# Substitutions in a minibinder against a peroxiredoxin

The target is a SACOL1771-subfamily peroxiredoxin from Bhargavaea beijingensis.

Target sequence: MAMGKKEIKIVWTGGVAGSGKLEGEYLKTELAIPRSYKGSGEGSEPMELLVSAAATCYIATLTSILENRKLPVEDVTMDSEIEASKEGMKITHVPQIALSADATEEQRQAAEKAMELADKACTVGNLLEKAGAEIDIRGLVLNR

Starting binder: MSSGEGDYDLESMLKFAEKLEKLLDEELEKAEKNNGDPMIISQLDAAKAAVSALKMMLKIAMSS

Predicted structure:
Amino acid sequence: MAMGKKEIKIVWTGGVAGSGKLEGEYLKTELAIPRSYKGSGEGSEPMELLVSAAATCYIATLTSILENRKLPVEDVTMDSEIEASKEGMKITHVPQIALSADATEEQRQAAEKAMELADKACTVGNLLEKAGAEIDIRGLVLNR
Amino acid sequence: MSSGEGDYDLESMLKFAEKLEKLLDEELEKAEKNNGDPMIISQLDAAKAAVSALKMMLKIAMSS
């Protein structure tokens, strides 16, 4: 069974000011070209889809490492952004790992290391870097 | 150079997307040939879907 294969369909109507629909098994969204490029701006642009794929790969990898290390994690949240600038394409992940109030310093350090390990292990992130993007991790570990 | 002072232009984004697509295709081929982890294949396919959408919308924007 091909559990890893995902297919999407895109239907676009009109020109630059038009709109699209992206439909996969679970992901369904409207697409638009940004107003800065004379589009309607009323839909997801492709950069949002790209950072979403990168963020999903990273947080899934991070979560797996935290679980395998049996750390006392109460919550993981993350903000991610993608920016195209004169310096190129940059993706920044800002994960926050909340540990239980009685977590030890060794456990805190292991959680910080997990963020570095997840960056190295994230296949999608590694390919983005090979294509020329910069990946930056600016995470935080909190004790509750 | 305008790309050094302003926003990342559409042609540069298309070149990035084309390079990323090639890298994704190569990694998918390796994973399929070596009975790779289905989760890794799923992540690669999701990224390829995003790149395909990016390329299409860039071409639409550039055709105007």

Every structure and binding outcome here is a computational prediction, and none comes from an assay.

## Round 1: Phenylalanine in place of Lys19, valine in place of Leu23, alanine in place of Leu54

Problem. The parent, meaning the best design so far, is initially the starting binder. Its Lys19 hydrogen-bonds to the backbone of target Lys130 and touches Ala131. Binder Leu23 touches both, and Leu54 meets target Pro46. Is this variant a better binder?

Solution. No, it is predicted to be far poorer, with no reliable placement on the target. Phenylalanine cannot make that hydrogen bond, and the smaller replacements may leave gaps. The parent stays.

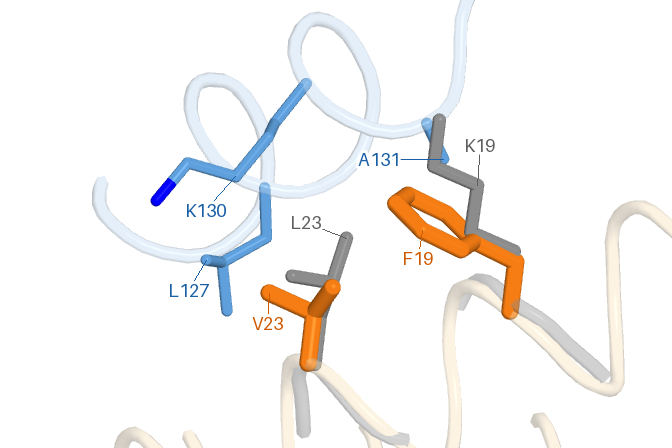
Valine in place of Leu23 and phenylalanine in place of Lys19, with old side chains gray, new ones orange, and target Leu127, Lys130 and Ala131 blue. The close-ups each come from a single predicted structure, whose polar contacts are dashed; some don't hold up in repeat predictions, and the text doesn't count them.

## Round 2: Isoleucine in place of Leu20, glutamine in place of Leu24, leucine in place of Ala50

Problem. On the binder's first helix, Leu20 contacts target Leu127, Leu128 and Ala131, while Leu24 shares target Leu127. On its second, Ala50 meets target Leu49 and Leu50. What happens to affinity?

Solution. Predicted affinity falls sharply, and the binding geometry is uncertain. Glutamine may suit the nonpolar patch poorly, or leucine may overfill alanine's space.

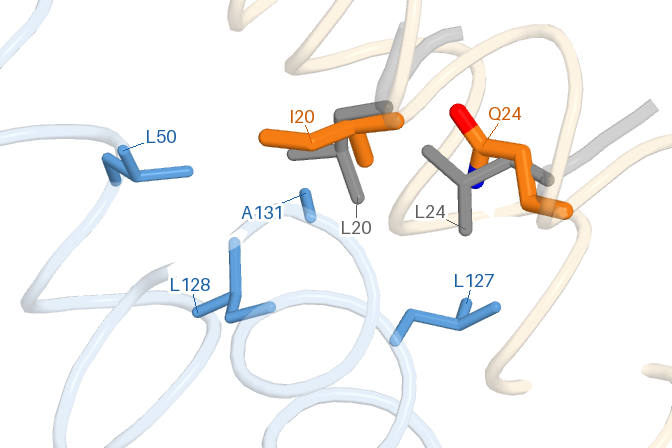
Isoleucine in place of Leu20 and glutamine in place of Leu24, near target Leu127 and Leu128.

## Round 3: Glutamate in place of Leu23, lysine in place of Gln43

Problem. Binder Leu23 rests against target Lys130 and Ala131; second-helix Gln43 touches target Cys57. How is recognition affected?

Solution. Modelled recognition suffers badly, and no dependable complex emerges. Partly burying either new charge could be costly.

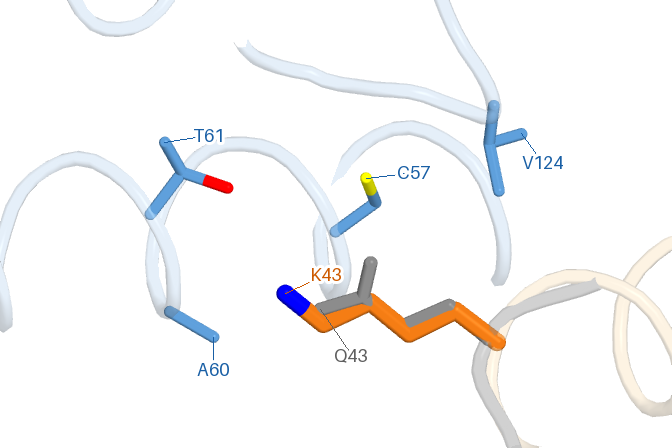
Lysine in place of Gln43, near target Cys57, Ala60 and Val124.

## Round 4: Methionine in place of Phe16, isoleucine in place of Met57

Problem. The binder's first-helix Phe16 sits among target Met89, Leu128, Ala131 and Ala133. Its second-helix Met57 spans target Trp12, Leu31 through Ile33, Glu45 and Pro46. Does the grip weaken or strengthen?

Solution. The predicted grip weakens. Met16 retains only target Met89 and Ala131, and Ile57 only target Leu31 and Pro46. Binder Met13 gains target Met89, but Tyr8 loses target Ala84 and Gly88. Both replacements are hydrophobic, suggesting that shape and reach matter too.

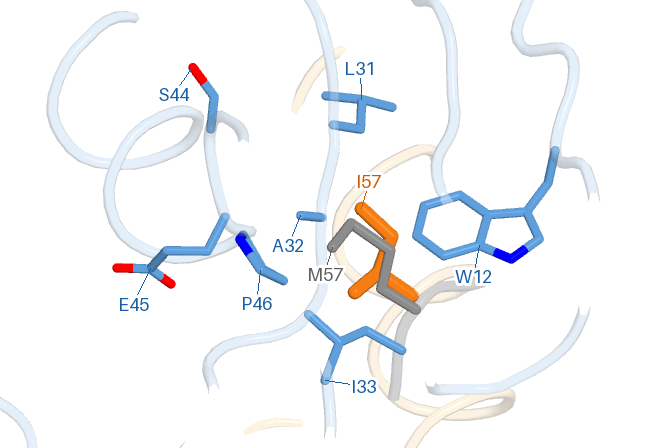
Isoleucine in place of Met57, near target Trp12, Leu31, Ile33 and Pro46.

## Round 5: Isoleucine in place of Leu20, lysine in place of Ile41

Problem. Binder Leu20 lies against target Leu127, Leu128 and Ala131; second-helix Ile41 has no lasting contact. Is binding predicted to drop?

Solution. Yes, steeply, with no trustworthy placement. Isoleucine branches nearer the backbone than leucine and may fit this helix poorly, as in round 2, though neither round isolates it.

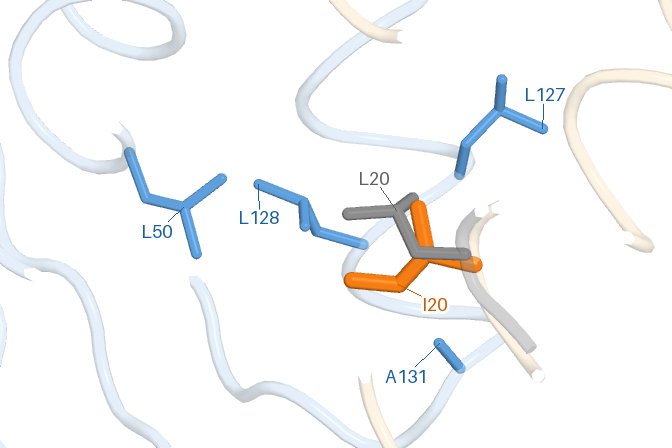
Isoleucine in place of Leu20, near target Leu127, Leu128 and Ala131.

## Round 6: Tryptophan in place of Phe16, glutamine in place of Leu44, phenylalanine in place of Ala49

Problem. Binder Phe16 occupies the patch around target Met89, Leu44 grazes target Thr123, Val124 and Leu127, and Ala49 meets target Ile8. What is the verdict?

Solution. Unfavourable, with much weaker predicted binding and an unresolved interface. Either enlarged side chain may crowd the target.

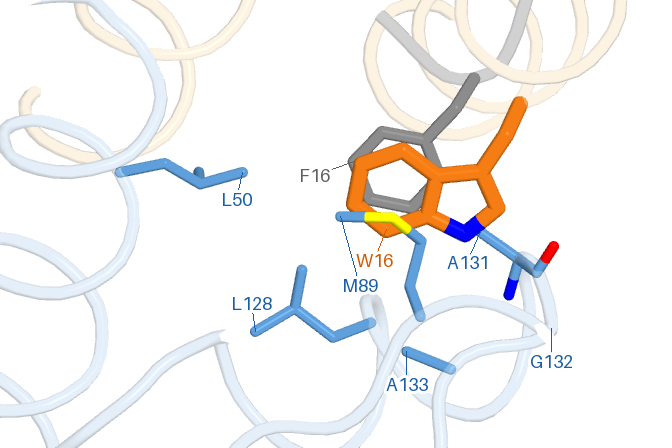
Tryptophan in place of Phe16, near target Met89, Leu128 and Ala133.

## Round 7: Arginine in place of Ile40, isoleucine in place of Ala50, tyrosine in place of Met57

Problem. Binder Ile40 touches target Thr123, Ala50 faces target Leu49 and Leu50, and Met57 covers the patch around target Ile33. Does this version bind better than the parent?

Solution. No, it is predicted to bind far worse and cannot be placed reliably. Extra bulk along the second helix may prevent close approach.

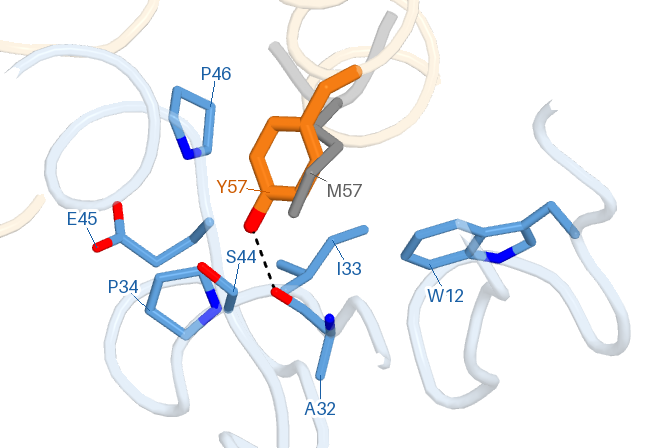
Tyrosine in place of Met57, near target Trp12, Ile33 and Pro46.

## Round 8: Lysine in place of Glu11, histidine in place of Gln43, asparagine in place of Asp45

Problem. Binder Glu11 lacks a consistent contact, Gln43 touches target Cys57, and Asp45 brushes target Gly4 and Lys6. What do these substitutions do to affinity?

Solution. They raise predicted affinity, and this design becomes the parent. Asn45 hydrogen-bonds to the backbone of target Gly4 and contacts Lys6. Binder His43 keeps target Cys57, while Lys11 finds no steady partner. Asparagine's amide can donate a hydrogen bond where aspartate cannot, which may help, but no substitution is isolated.

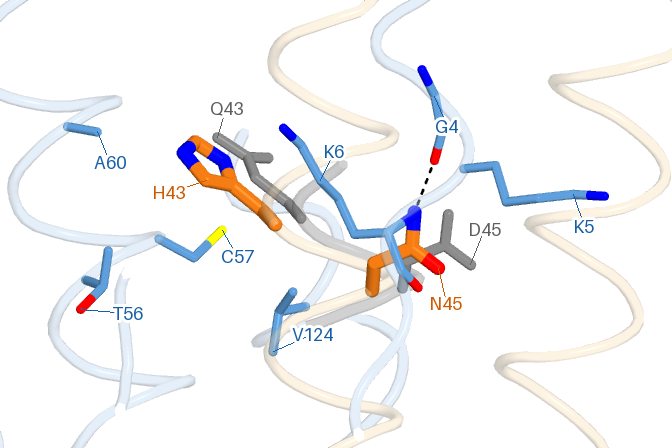
Histidine in place of Gln43 and asparagine in place of Asp45, near target Gly4, Lys6 and Cys57.

## Round 9: Glycine in place of Met1, aspartate in place of Lys30 and His43

Problem. Of these binder residues, only His43 consistently touches the target, at Cys57. How does recognition respond?

Solution. Predicted recognition suffers greatly. Asp43 still touches target Cys57 and the others remain unengaged, so contacts do not explain the loss. Charge may be unwelcome at position 43, consistent with round 3.

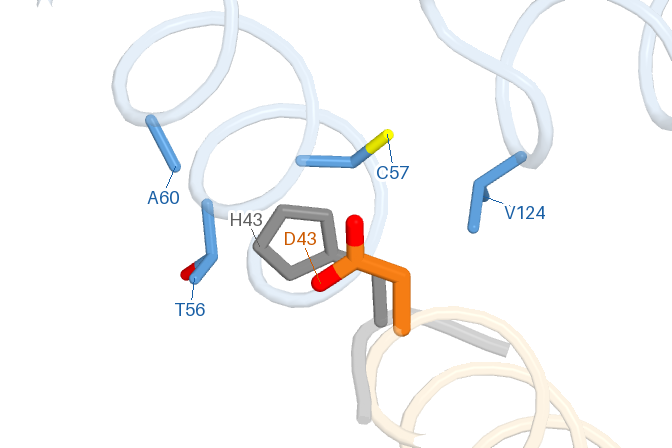
Aspartate in place of His43, near target Thr56, Cys57 and Val124.

## Round 10: Tryptophan in place of Leu10, leucine in place of Ile60

Problem. Binder Leu10 meets target Tyr37; Ile60, late in the second helix, nestles against target Trp12, Val16 and Ile33. Is the grip strengthened or weakened?

Solution. The computed grip is greatly weakened. Trp10 keeps target Tyr37, but Leu60 only skims target Ile33, suggesting that isoleucine's shape fits this patch better.

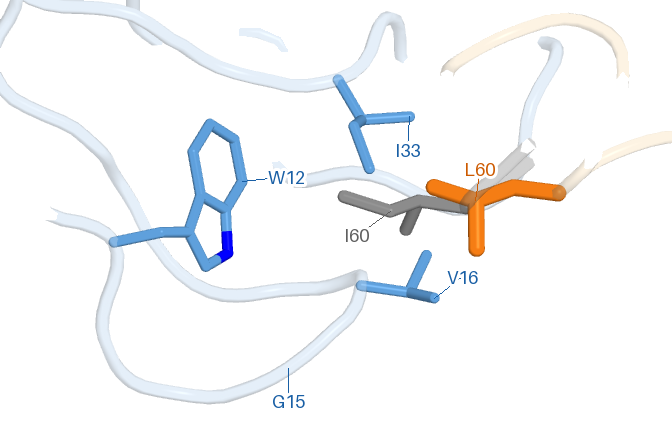
Leucine in place of Ile60, near target Trp12, Val16 and Ile33.

## Round 11: Asparagine in place of Leu20, serine in place of Leu44

Problem. Binder Leu20 covers target Leu127, Leu128 and Ala131; in this parent, Leu44 contacts target Thr123. Should binding drop?

Solution. Yes, a large drop is predicted, with no clear binding geometry. Small polar residues probably sacrifice hydrophobic packing along this target helix.

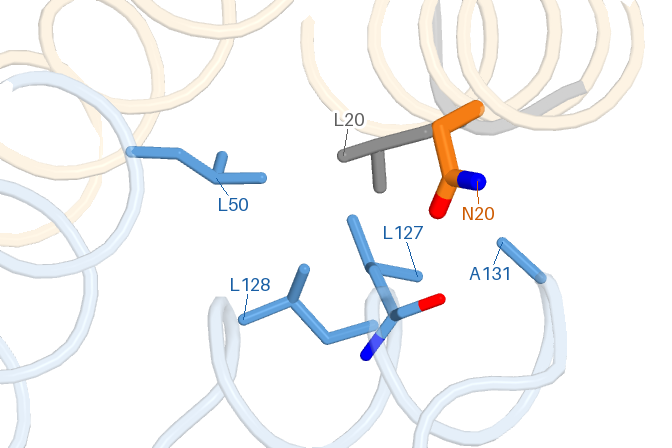
Asparagine in place of Leu20, overlaid on the parent's pose near target Leu127 and Leu128.

## Round 12: Lysine in place of Leu23, valine in place of Ala46

Problem. Binder Leu23 contacts target Lys130 and Ala131; Ala46 just reaches target Ala53. What is the verdict on this pair?

Solution. Strongly unfavourable for predicted binding, leaving the placement doubtful. The new lysine may repel target Lys130, or valine may be too bulky.

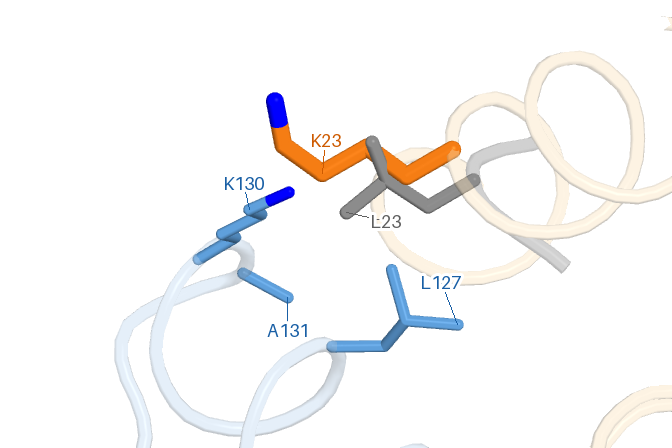
Lysine in place of Leu23, near target Leu127, Lys130 and Ala131.

## Round 13: Phenylalanine in place of Tyr8, tyrosine in place of Phe16, leucine in place of Ser42

Problem. Binder loop residue Tyr8 now grazes target Lys86, Phe16 occupies the target's Met89 patch, and Ser42 has no regular partner. Is this a better binder?

Solution. No, it is predicted to be much poorer, without a convincing complex. Tyrosine's hydroxyl may be costly to bury in that nonpolar patch.

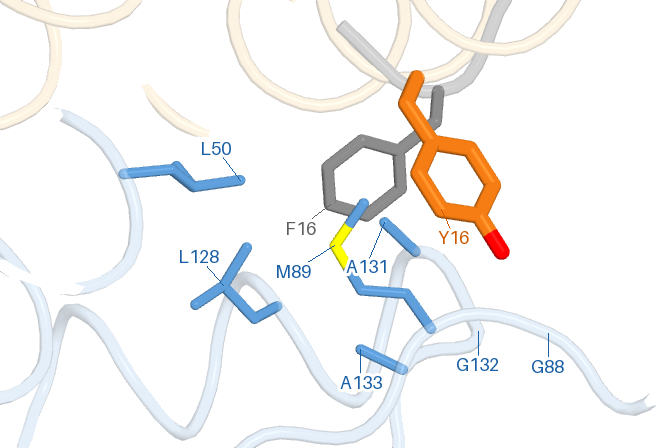
Tyrosine in place of Phe16, near target Leu50, Met89 and Leu128.

## Round 14: Leucine in place of Phe16 and Ala49, phenylalanine in place of Leu54

Problem. Binder Phe16, Ala49 and Leu54 meet the target's Met89 patch, Ile8 and Pro46, respectively. How does affinity change?

Solution. Computed affinity is much lower, and contacts cannot be assigned. Plausibly, position 16 is underfilled while the others are crowded.

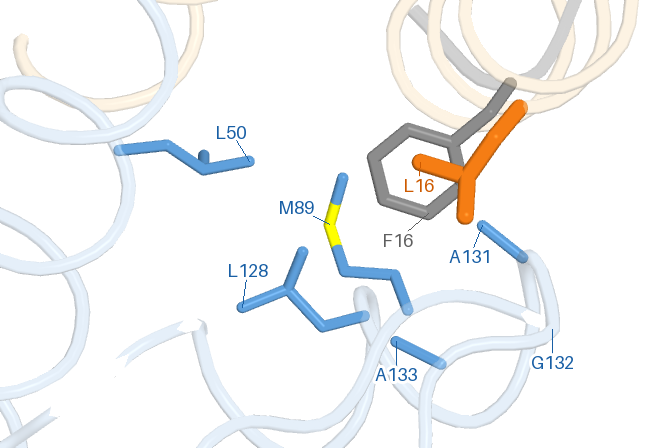
Leucine in place of Phe16, near target Met89, Leu128 and Ala131.

## Round 15: Leucine in place of Pro38, glutamine in place of Leu54, threonine in place of Ile60

Problem. Binder Pro38 makes no persistent contact, Leu54 touches target Pro46, and Ile60 meets target Trp12, Val16 and Ile33. What is the effect on recognition?

Solution. Recognition is predicted to suffer severely, with no settled placement. Two hydrophobic contact residues turn polar, a likely cause.

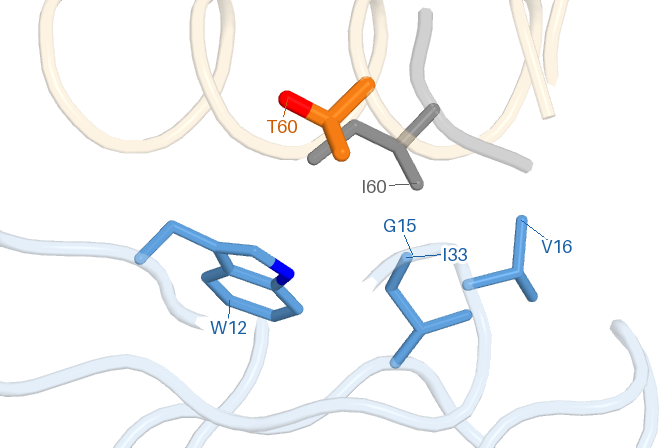
Threonine in place of Ile60, near target Trp12, Val16 and Ile33.

## Round 16: Isoleucine in place of Ser52, valine in place of Ala61

Problem. On the binder's second helix, Ser52 lacks a steady contact, and Ala61 lightly brushes target Val16 and Ile33. Does the grip loosen or tighten?

Solution. The predicted grip tightens, making this the new parent. Ile52 reaches target Ile8, and Val61 rests against target Ile33 and Tyr37. Either or both may help by burying more nonpolar surface.

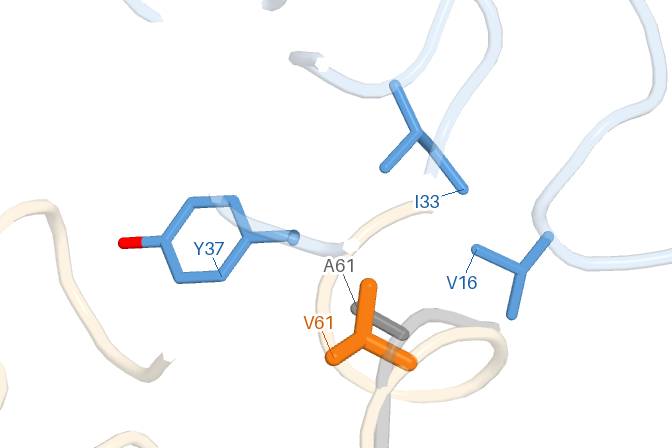
Valine in place of Ala61, near target Val16, Ile33 and Tyr37.

## Round 17: Tryptophan in place of Tyr8, aspartate in place of Asn45

Problem. Binder Tyr8 now contacts target Ala84, Ser85 and Gly88; Asn45 hydrogen-bonds to target Gly4 and touches Lys6. Is binding expected to drop?

Solution. No, it is predicted to stay about level, and the parent stays. Trp8 keeps target Ala84 and Gly88, while Asp45 loses its contacts. The hydrogen bond may contribute little, or tryptophan may offset its loss.

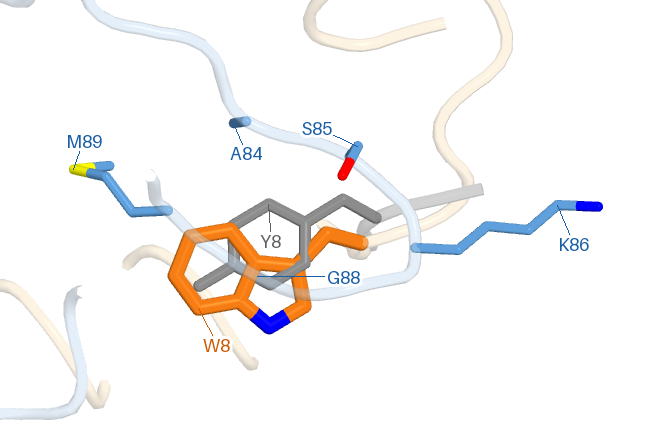
Tryptophan in place of Tyr8, near target Ala84, Ser85 and Gly88.

## Round 18: Glycine in place of Met1, proline in place of Ser2

Problem. Both residues begin the binder's opening loop, without sustained target contact. What is the verdict here?

Solution. Neutral: predicted binding is essentially unchanged, and the parent is kept. Neither replacement engages the target, although binder Ala46 gains contact with target Ala53. This tip probably matters little.

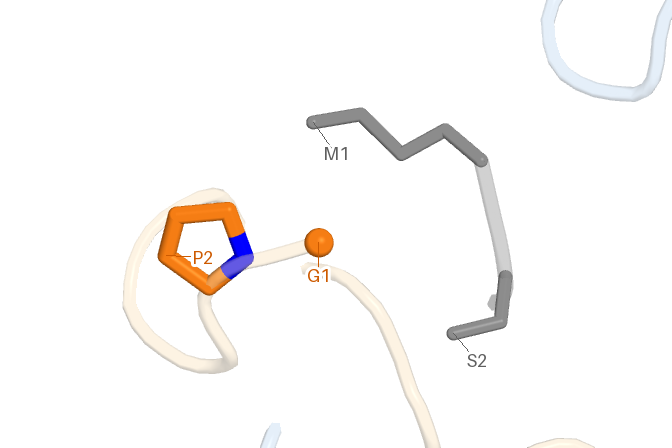
Glycine in place of Met1 and proline in place of Ser2, with the parent overlaid on the new pose and no target residue near enough to draw.

## The best design

The round 16 design is predicted to bind far better than the start. It carries lysine in place of Glu11, histidine in place of Gln43, asparagine in place of Asp45, isoleucine in place of Ser52 and valine in place of Ala61.

Final binder: MSSGEGDYDLKSMLKFAEKLEKLLDEELEKAEKNNGDPMIISHLNAAKAAVIALKMMLKIVMSS

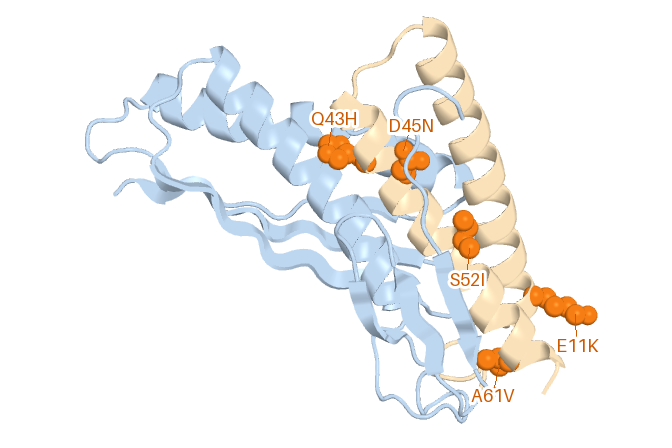
The final complex, with the target pale blue, the binder pale orange and the substituted side chains as orange spheres.

## What this target wants

The predictions favour closely fitted hydrophobic surfaces on both binder helices, though grouped substitutions make each positional preference an inference.

On the first helix, they favour Phe16 against target Met89 and Ala131, and leucines at 20, 23 and 24 along target Leu127 to Ala131. Binder Lys19 adds a hydrogen bond to the backbone of target Lys130.

On the second, they favour an uncharged residue at 43 beside target Cys57 and small alanines at 46, 49 and 50. Binder Leu54, the long Met57 and the branched Ile60 cover the surface around target Pro46, Ile33 and Trp12. There appears to be room for branched hydrophobic residues at 52 and 61, while the value of binder Asn45's hydrogen bond remains uncertain.

The predictions argue against charge at binder positions 23 and 43, polar replacements for hydrophobic contacts, and bulk at those three alanines. Even conservative substitutions at 16, 20, 57 and 60 appear only in designs predicted to bind worse.